Substitutions in a minibinder against a Brassica reverse transcriptase zinc-binding domain-containing protein

The target sequence, which may be one domain of the protein: MVWFATLNRLPTRSRLASWDLNINKCCCLCSTEDEVRDHLFLKCRFSTQIWTLALARIDPAQTGFITWAELLSWCRFSTQAAPASLRRLLTHGMVFHLWRQRNNVLHNNVHLSPLQVFKLMDRDIRNAITARQHKRNFRGLMCLWIR

The starting binder, 89 residues long: SKKERLARLYDKAQDVMNEYMEKVHAFVLSEDPTDEEAENFLDDFEENSKKFQDVLKEVENASPEDKEAAEILKGDFMDMMESVHELLL

The predicted pose of the binder on its target:
Amino acid sequence: MVWFATLNRLPTRSRLASWDLNINKCCCLCSTEDEVRDHLFLKCRFSTQIWTLALARIDPAQTGFITWAELLSWCRFSTQAAPASLRRLLTHGMVFHLWRQRNNVLHNNVHLSPLQVFKLMDRDIRNAITARQHKRNFRGLMCLWIR
Amino acid sequence: SKKERLARLYDKAQDVMNEYMEKVHAFVLSEDPTDEEAENFLDDFEENSKKFQDVLKEVENASPEDKEAAEILKGDFMDMMESVHELLL
């Protein structure tokens, strides 16, 4: 997941505020902390609710992530119950849907709940697995994702 | 004003990033691509990167105040584009 290594450089509201543009840097998903990468994607109470739902399916011993390095390390690790291919799909889904929901709130005033966002992500993960079911490393992932 | 110019630059960078995120997501959801389809996606990605670079070139010809912010955004976006390239390889 090298793609995630650059997400610290996303033009988040906190990064834009560092340019003295007089922009409110508060996270729009929780309204209580600054919008920085590790907060938006990992530590925000909105995001952790979705992580809890997803991790309960595939790796219940993992209680979430505090740092981006911890997330990347987890994505590279593989077990029979949580293969790396499934971890990468989940991580992509989380990053995409949290970024999209942040934009929904900021630009369109659309407030989905964590459960609604989880259901959208769940549908995407199922579709991605189905599209790849002929591949060896994706056969059987549906049984692991749907429990 | 400087604030207005930088806000427009931020909005343009945001738009390119949002388009990029949607294209990557659509590629991830697609059926297993052939090598040709994967190369076509990388070509589209490079085209988007060039659009962002063209915007930053316009800012580079502006006042010194705008050049500093433009260089920061350029570096951030180039790092992101490189990481996506590595992910798809």
């Amino acid at each position: 997941m090298v793609w995630f290594a650059t997400l610290n450089r996303l033009p988040t509201r906190s990064r834009l505020a560092s340019w003295d543009l007089n922009i409110n840097k508060c996270c729009c998903l929780c309204s209580t902390e600054d919008e920085v990468r590790d907060h938006l994607f990992l530590k925000c109470r909105f995001s952790t609710q979705i992580w809890t739902l997803a991790l309960a399916r595939i790796d219940p011993a993992q209680t979430g992530f505090i740092t981006w390095a911890e997330l990347l390390s987890w994505c590279r690790f593989s077990t029979q119950a949580a293969p790396a291919s499934l971890r990468r799909l989940l991580t992509h889904g989380m990053v995409f849907h949290l970024w999209r929901q942040r934009n929904n709130v900021l630009h369109n005033n659309v407030h989905l709940s964590p459960l609604q966002v989880f259901k959208l992500m769940d549908r995407d993960i199922r579709n991605a697995i189905t599209a790849r079911q002929h591949k060896r490393n994706f056969r059987g992932l549906m049984c692991l994702w749907i429990r | 004003s400087k604030k207005e110019r930088l806000a427009r630059l931020y909005d343009k960078a945001q738009d390119v990033m949002n388009e990029y995120m949607e294209k990557v997501h659509a590629f991830v959801l697609s059926e297993d691509p052939t090598d040709e389809e994967a190369e076509n996606f990388l070509d589209d990605f490079e085209e988007n990167s060039k659009k962002f670079q063209d915007v930053l070139k316009e800012v580079e010809n502006a006042s010194p105040e705008d050049k500093e912010a433009a260089e920061i955004l350029k570096g951030d976006f180039m790092d992101m584009m490189e990481s996506v390239h590595e992910l798809l390889l």

The site was a largely helical surface, which the binder met mainly with its first and fourth helices. Along helix 1, binder N18 hydrogen-bonded to target W99 and N103, while M21, E22 and H25 gathered around target F96. In helix 4, binder I72 and L73 lay against target W19, and D76 and D79 formed salt bridges with target R9. All structures and outcomes here were computed rather than measured, so experiments might show different effects on binding.

1. G75→A with D79→E, set against the starting design, gave stronger predicted binding. Both sat in helix 4. E79 gave up the salt bridge to target R9 and leaned on target L7, which A75 only grazed. The binder shifted, bringing its Q14 against target W99 and its E82 against target F4. Alanine generally favors a helix more than glycine does, but neither substitution was tested alone. The pair became the running best.

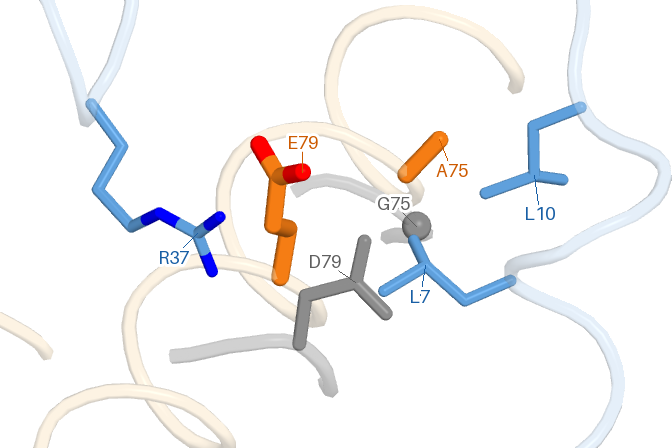
D79→E and G75→A near target L7, L10 and R37, with the old binder laid onto the new pose; old side chains are gray, new ones orange and target residues blue. Each close-up shows one of several predicted models, with close polar atoms joined by dashes; the discussion ignores those that don't recur across predictions.

2. With N18→T and E82→I, predicted binding was essentially untouched. In helix 1, the threonine hydroxyl could evidently stand in for the amide, since the hydrogen bonds to target W99 and N103 survived. I82 extended the contact with target F4 to W3 and L7, but the pair brought no net benefit and was not kept.

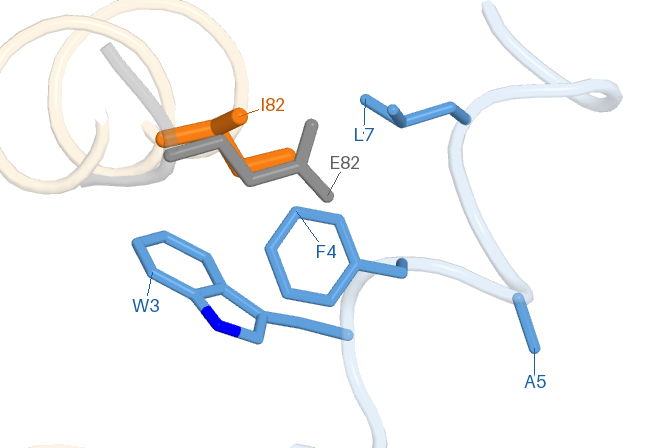
E82→I beside target W3, F4, A5 and L7.

3. Introduced together, E22→N and L73→Y conserved the predicted affinity. N22 lost the glutamate's salt bridge to target R100 and drew away from target F96, while the tyrosine in helix 4 rested on target I23 instead of W19. Either the old contacts mattered little or the changes offset each other. Neither was retained.

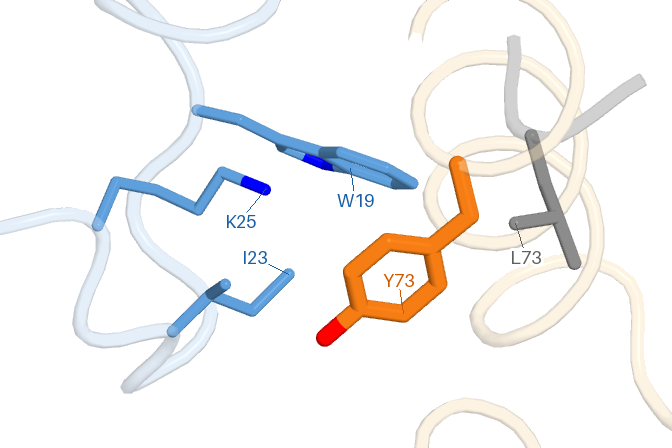
L73→Y with target W19, I23 and K25.

4. The L6→F variant was judged equivalent to the running best in modelled binding. Near the start of helix 1, the leucine had only brushed target W19 and L21, whereas the larger ring settled against both and reached target L16. Filling this hydrophobic patch apparently added little, so leucine stayed.

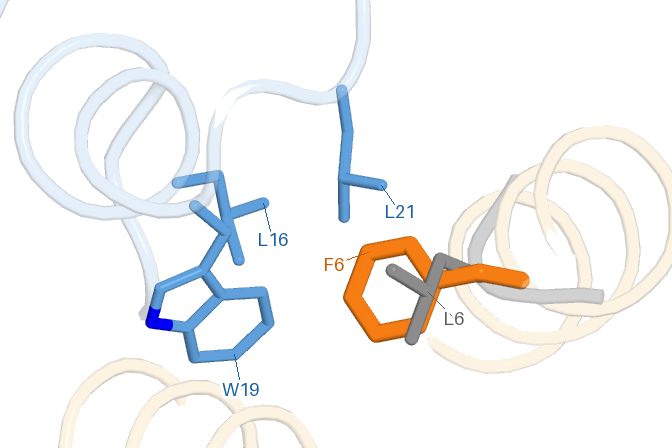
L6→F among target L16, W19 and L21.

5. The Q14→E variant was predicted to bind the target more strongly. The glutamine, in helix 1, had lain against target W99 and hydrogen-bonded to target R102. Glutamate made a salt bridge with R102 and both touched and hydrogen-bonded to target H107. A negative charge on a side chain of nearly the same shape plausibly suited this basic pair. E14 joined the running best.

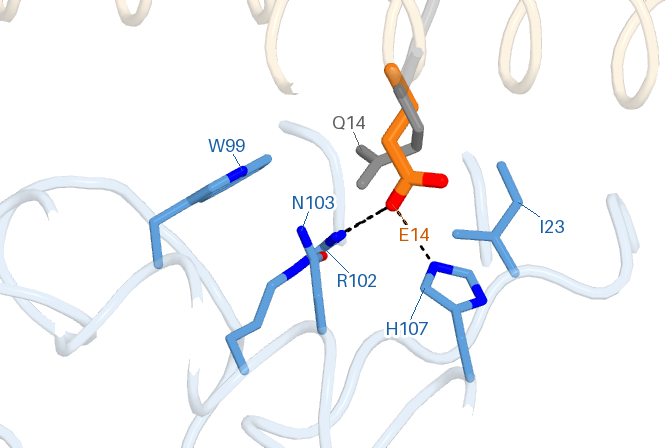
Q14→E with target I23, W99, R102, N103 and H107.

6. L87→N fell far below the running best in predicted binding. Near the end of helix 4, the leucine had nestled among target W68, T91, H92 and V95, with its backbone hydrogen-bonded to target R88 and H92. The asparagine left this pocket for target V2 as the binder moved. A short polar amide was presumably a poor fit for so greasy a recess, and it was rejected.

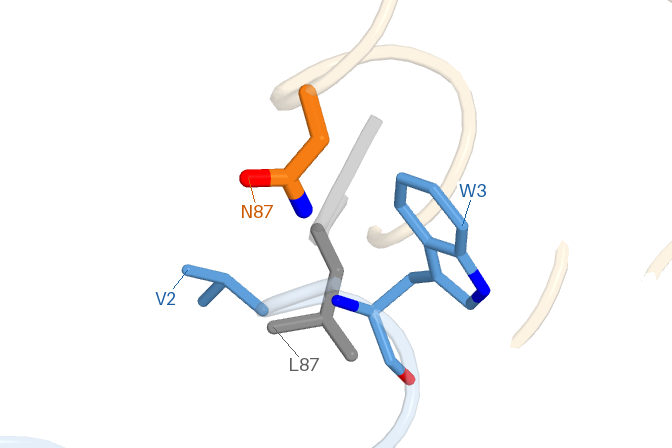
L87→N near target V2 and W3, with the old binder laid onto the new pose.

7. E22→A, E68→D and L88→I together gave weaker predicted binding than the running best. A22 lost the salt bridge to target R100 and most of its contact with target F96. In helix 4, the shorter D68 no longer reached target W19, and I88 withdrew from target H92. The pose also moved, and with no substitution tested singly the loss could not be apportioned. All were dropped.

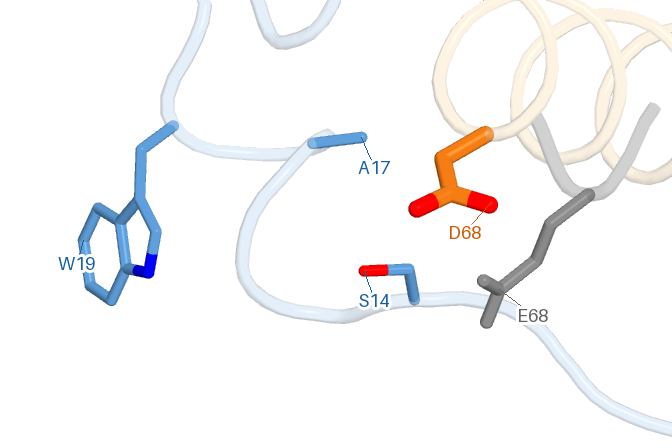
E68→D near target S14, A17 and W19.

8. With A7→R, H25→Y and A69→D, binding would probably be improved, according to the model. Y25, in helix 1, kept the histidine's contact with target F96 and hydrogen bond to target D124, and spread across target H92, G93 and H97. R7 only skimmed target N22 and I23, and D69 lay on target W19 as alanine had. The larger ring was an attractive explanation but was not isolated, and a shift in pose also brought binder L87 against target L71 and L72. All three were carried forward.

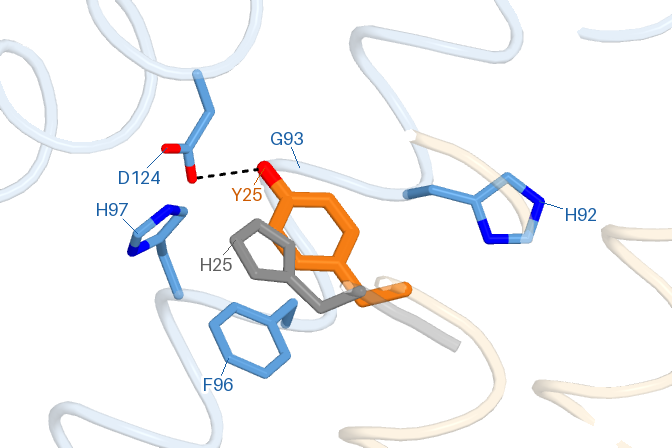
H25→Y among target H92, G93, F96, H97 and D124.

9. Combining Y10→Q, S83→V and L87→N severely compromised the predicted affinity. Q10, in helix 1, lost the tyrosine's hydrogen bond to target R102 and its contact with target I23. V83 still touched target W68 but had no hydroxyl to offer target R37. N87 again lost the leucine's hold on its pocket, and the binder moved. Given trial 6, that substitution could have sufficed, though the others may have contributed. The set was discarded.

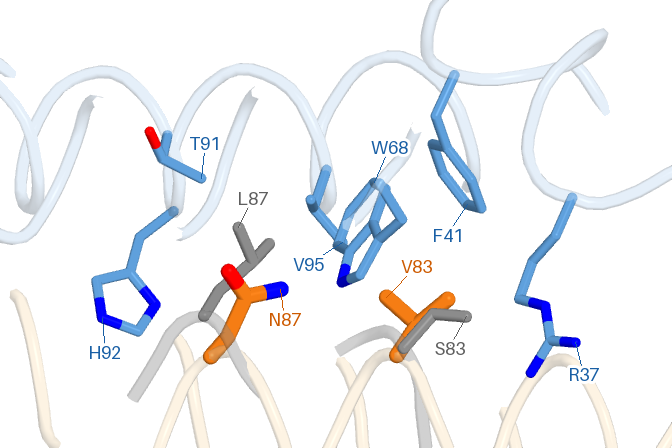
L87→N and S83→V with target R37, F41, W68, T91, H92 and V95, the old binder laid onto the new pose.

10. The F52→Y variant was judged level with the running best in computed binding. Neither ring at this helix 3 position made a lasting contact with the target, so the added hydroxyl presumably had little to offer the interface. Phenylalanine remained.

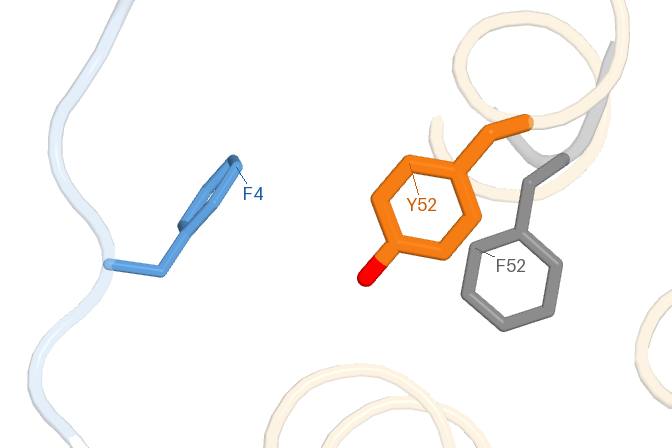
F52→Y with target F4.

11. The L87→Q variant was predicted to bind far more weakly. Glutamine abandoned the pocket around target W68, L71 and L72 and hydrogen-bonded instead to target W3 and the backbone of M1. As the pose changed, binder S83 lost its bond to target R37. The longer amide failed much as the shorter had, suggesting that the pocket required a hydrophobic side chain. Leucine was kept.

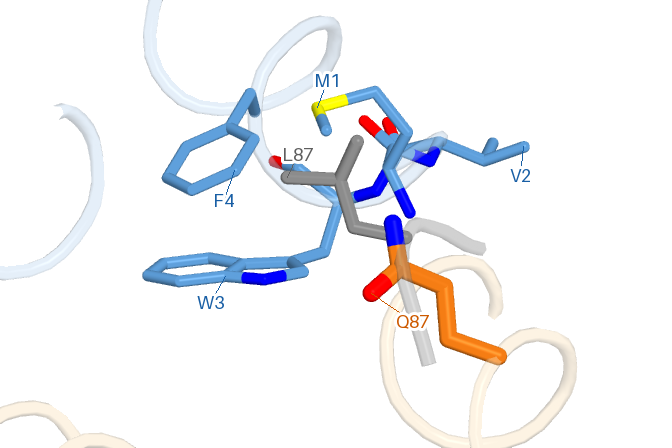
L87→Q near target M1, V2, W3 and F4, with the old binder laid onto the new pose.

12. A70→Y outperformed the running best in predicted binding. Neither residue at this helix 4 position touched the target consistently. Elsewhere, binder Y10 gained contact with target W19 and binder E79 with target R37, while binder D69 and M80 lost target W19 and F41, respectively. These exchanges did not clearly explain the gain, which may have been indirect. Y70 was carried forward.

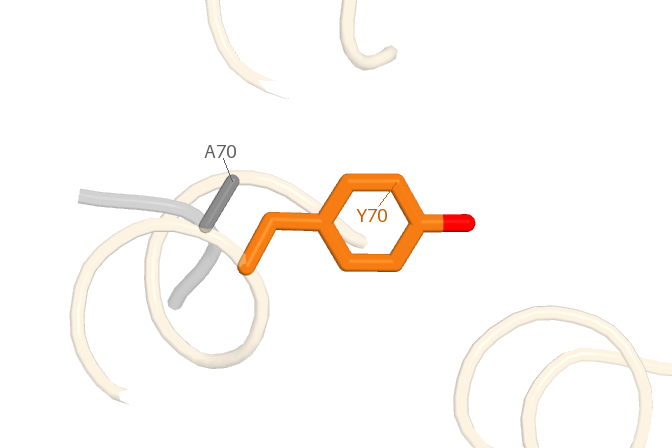
A70→Y, with no target residue close enough to be drawn.

13. L29→W, compared with the running best, gave weaker predicted binding. At the end of helix 1, the leucine had hydrogen-bonded through its backbone to target R132. Tryptophan lost that bond but lay against target L89, G93, D124, I125 and A128, while binder Y25 lost contact with target H92 and G93. The indole probably crowded its neighbor, so the added surface did not pay. It was set aside.

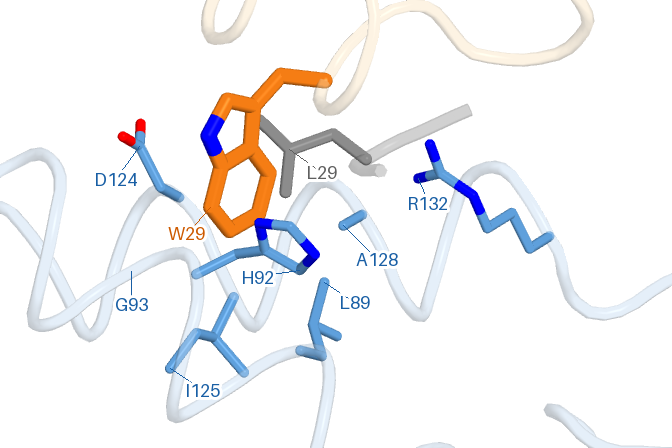
L29→W among target L89, H92, G93, D124, I125, A128 and R132.

14. With E82→M, the model expected binding to be compromised. The glutamate in helix 4 had rested on target F4 and L7, but methionine, although more hydrophobic, found no stable partner. Binder R7 and Y10 also slipped off target I23 and W19, respectively. The running best kept its glutamate.

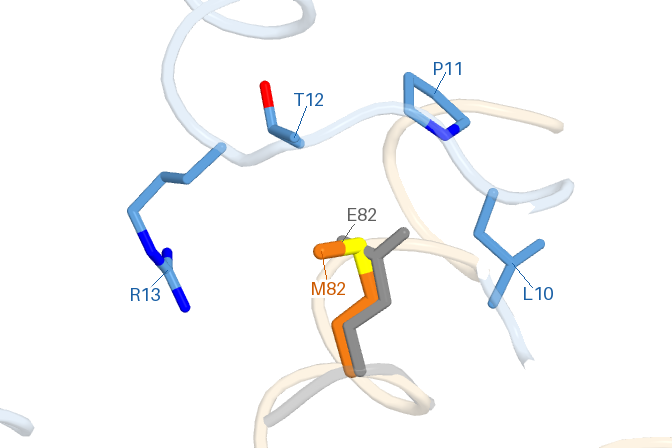
E82→M near target L10, P11, T12 and R13, with the old binder laid onto the new pose.

15. E82→D conserved the predicted affinity. The shorter acid traded contact with target F4 and L7 for a hydrogen bond to target W3, so those contacts seemed replaceable. Charge alone was an unlikely explanation, since isoleucine had been tolerated alongside N18→T in trial 2. The running best was unchanged.

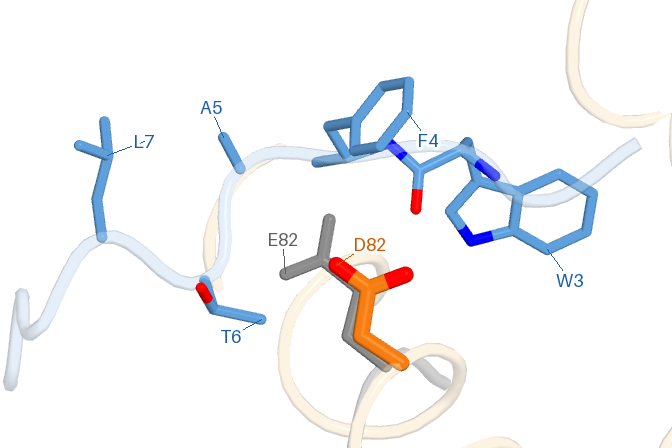
E82→D beside target W3, F4, A5, T6 and L7.

16. The M78→I variant was judged equivalent in modelled binding. The branched side chain in helix 4 lost methionine's contact with target L7, while binder I72 picked up target L16. The methionine contact appeared dispensable, but with nothing gained overall, M78 stayed.

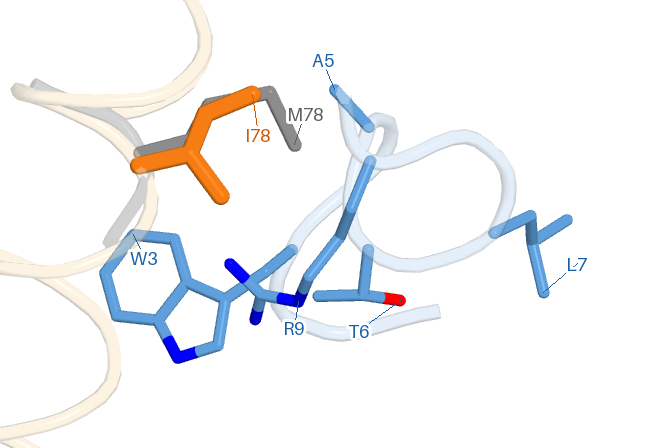
M78→I near target W3, A5, T6, L7 and R9.

17. The variant carrying L6→F, N18→T and S83→Y was predicted to bind much more weakly. F6 touched target L21 but no longer W19, and T18 preserved the bonds to target W99 and N103. Y83 lay against target R37 and W68 without the serine's hydrogen bond to R37. The first two substitutions had appeared in neutral variants, which cast suspicion on the bulky tyrosine, although it was never tested alone. None was adopted.

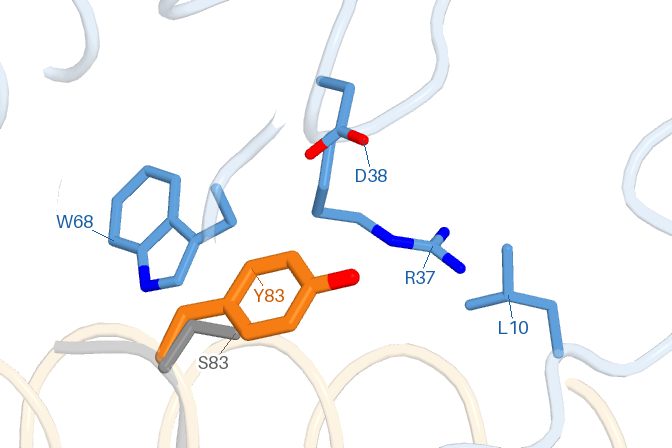
S83→Y with target L10, R37, D38 and W68.

18. Y10→Q with E82→M underperformed the running best in predicted binding. Q10 lost the ring's contacts with target W19 and I23 and its hydrogen bond to target R102, and binder E14 drew away from target H107. M82 held only target F4. Because E82→M had been unfavorable alone, the cost of removing the tyrosine remained uncertain. The pair was rejected.

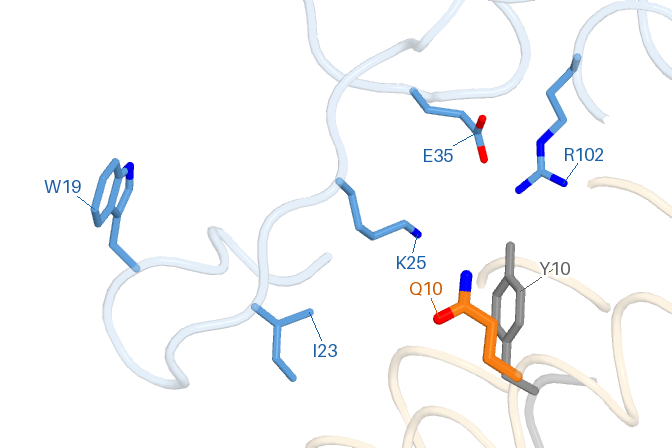
Y10→Q with target W19, I23, K25, E35 and R102.

19. K50→P, against the running best, gave stronger predicted binding. Neither residue at this helix 3 position held any steady contact with the target. The pose shifted, restoring binder M80 to target F41, while binder Y10 and I72 left target W19 and binder M21 left target F96. Proline usually disrupts a helix and may have altered the binder's shape, but the contacts did not explain the improvement. P50 was kept.

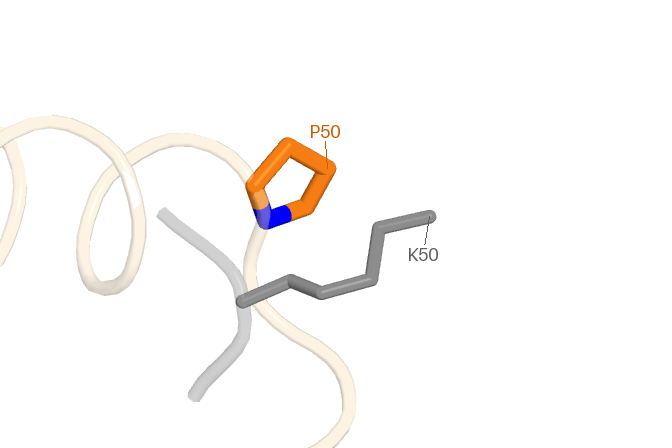
K50→P, with the old binder laid onto the new pose and no target residue close enough to be drawn.

The best design overall carried A7→R, Q14→E, H25→Y, K50→P, A69→D, A70→Y, G75→A and D79→E. Its predicted binding was far better than that of the starting design, and its interface was modelled with confidence.

The final sequence: SKKERLRRLYDKAEDVMNEYMEKVYAFVLSEDPTDEEAENFLDDFEENSPKFQDVLKEVENASPEDKEDYEILKADFMEMMESVHELLL

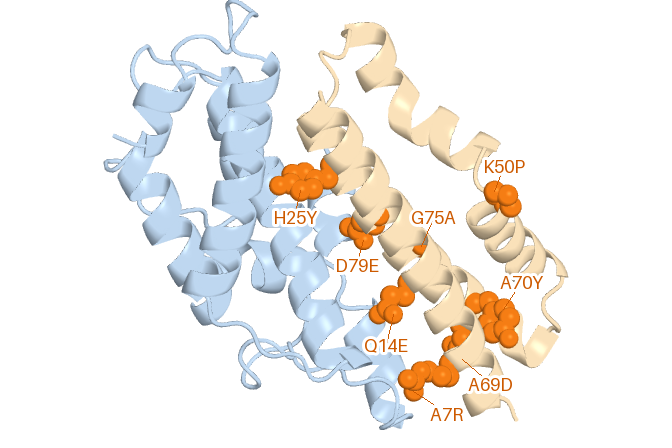
The whole final complex, with the target pale blue, the binder pale orange and side chains that differ from the start as orange spheres.

For this target, the predictions favored a binder held by both helices. On helix 4, the clearest preference was for leucine at binder position 87, in the pocket of target W68, L71, L72 and T91, with a small hydrogen-bonding serine at 83 beside target R37. On helix 1, they favored an acid at 14 facing target R102 and H107, and accepted asparagine or threonine at 18 for target W99 and N103. Less certainly, they favored tyrosine at 25, between target F96 and D124, and at 10, beside target I23 and R102. Y70 and P50 helped in the model without engaging the target and might not transfer to another scaffold.

The predictions argued against polar amides at binder position 87, tryptophan at 29, methionine at 82 and probably a large ring at 83. Extra hydrophobic contact, as at positions 6 and 29, was not in itself enough to improve predicted binding.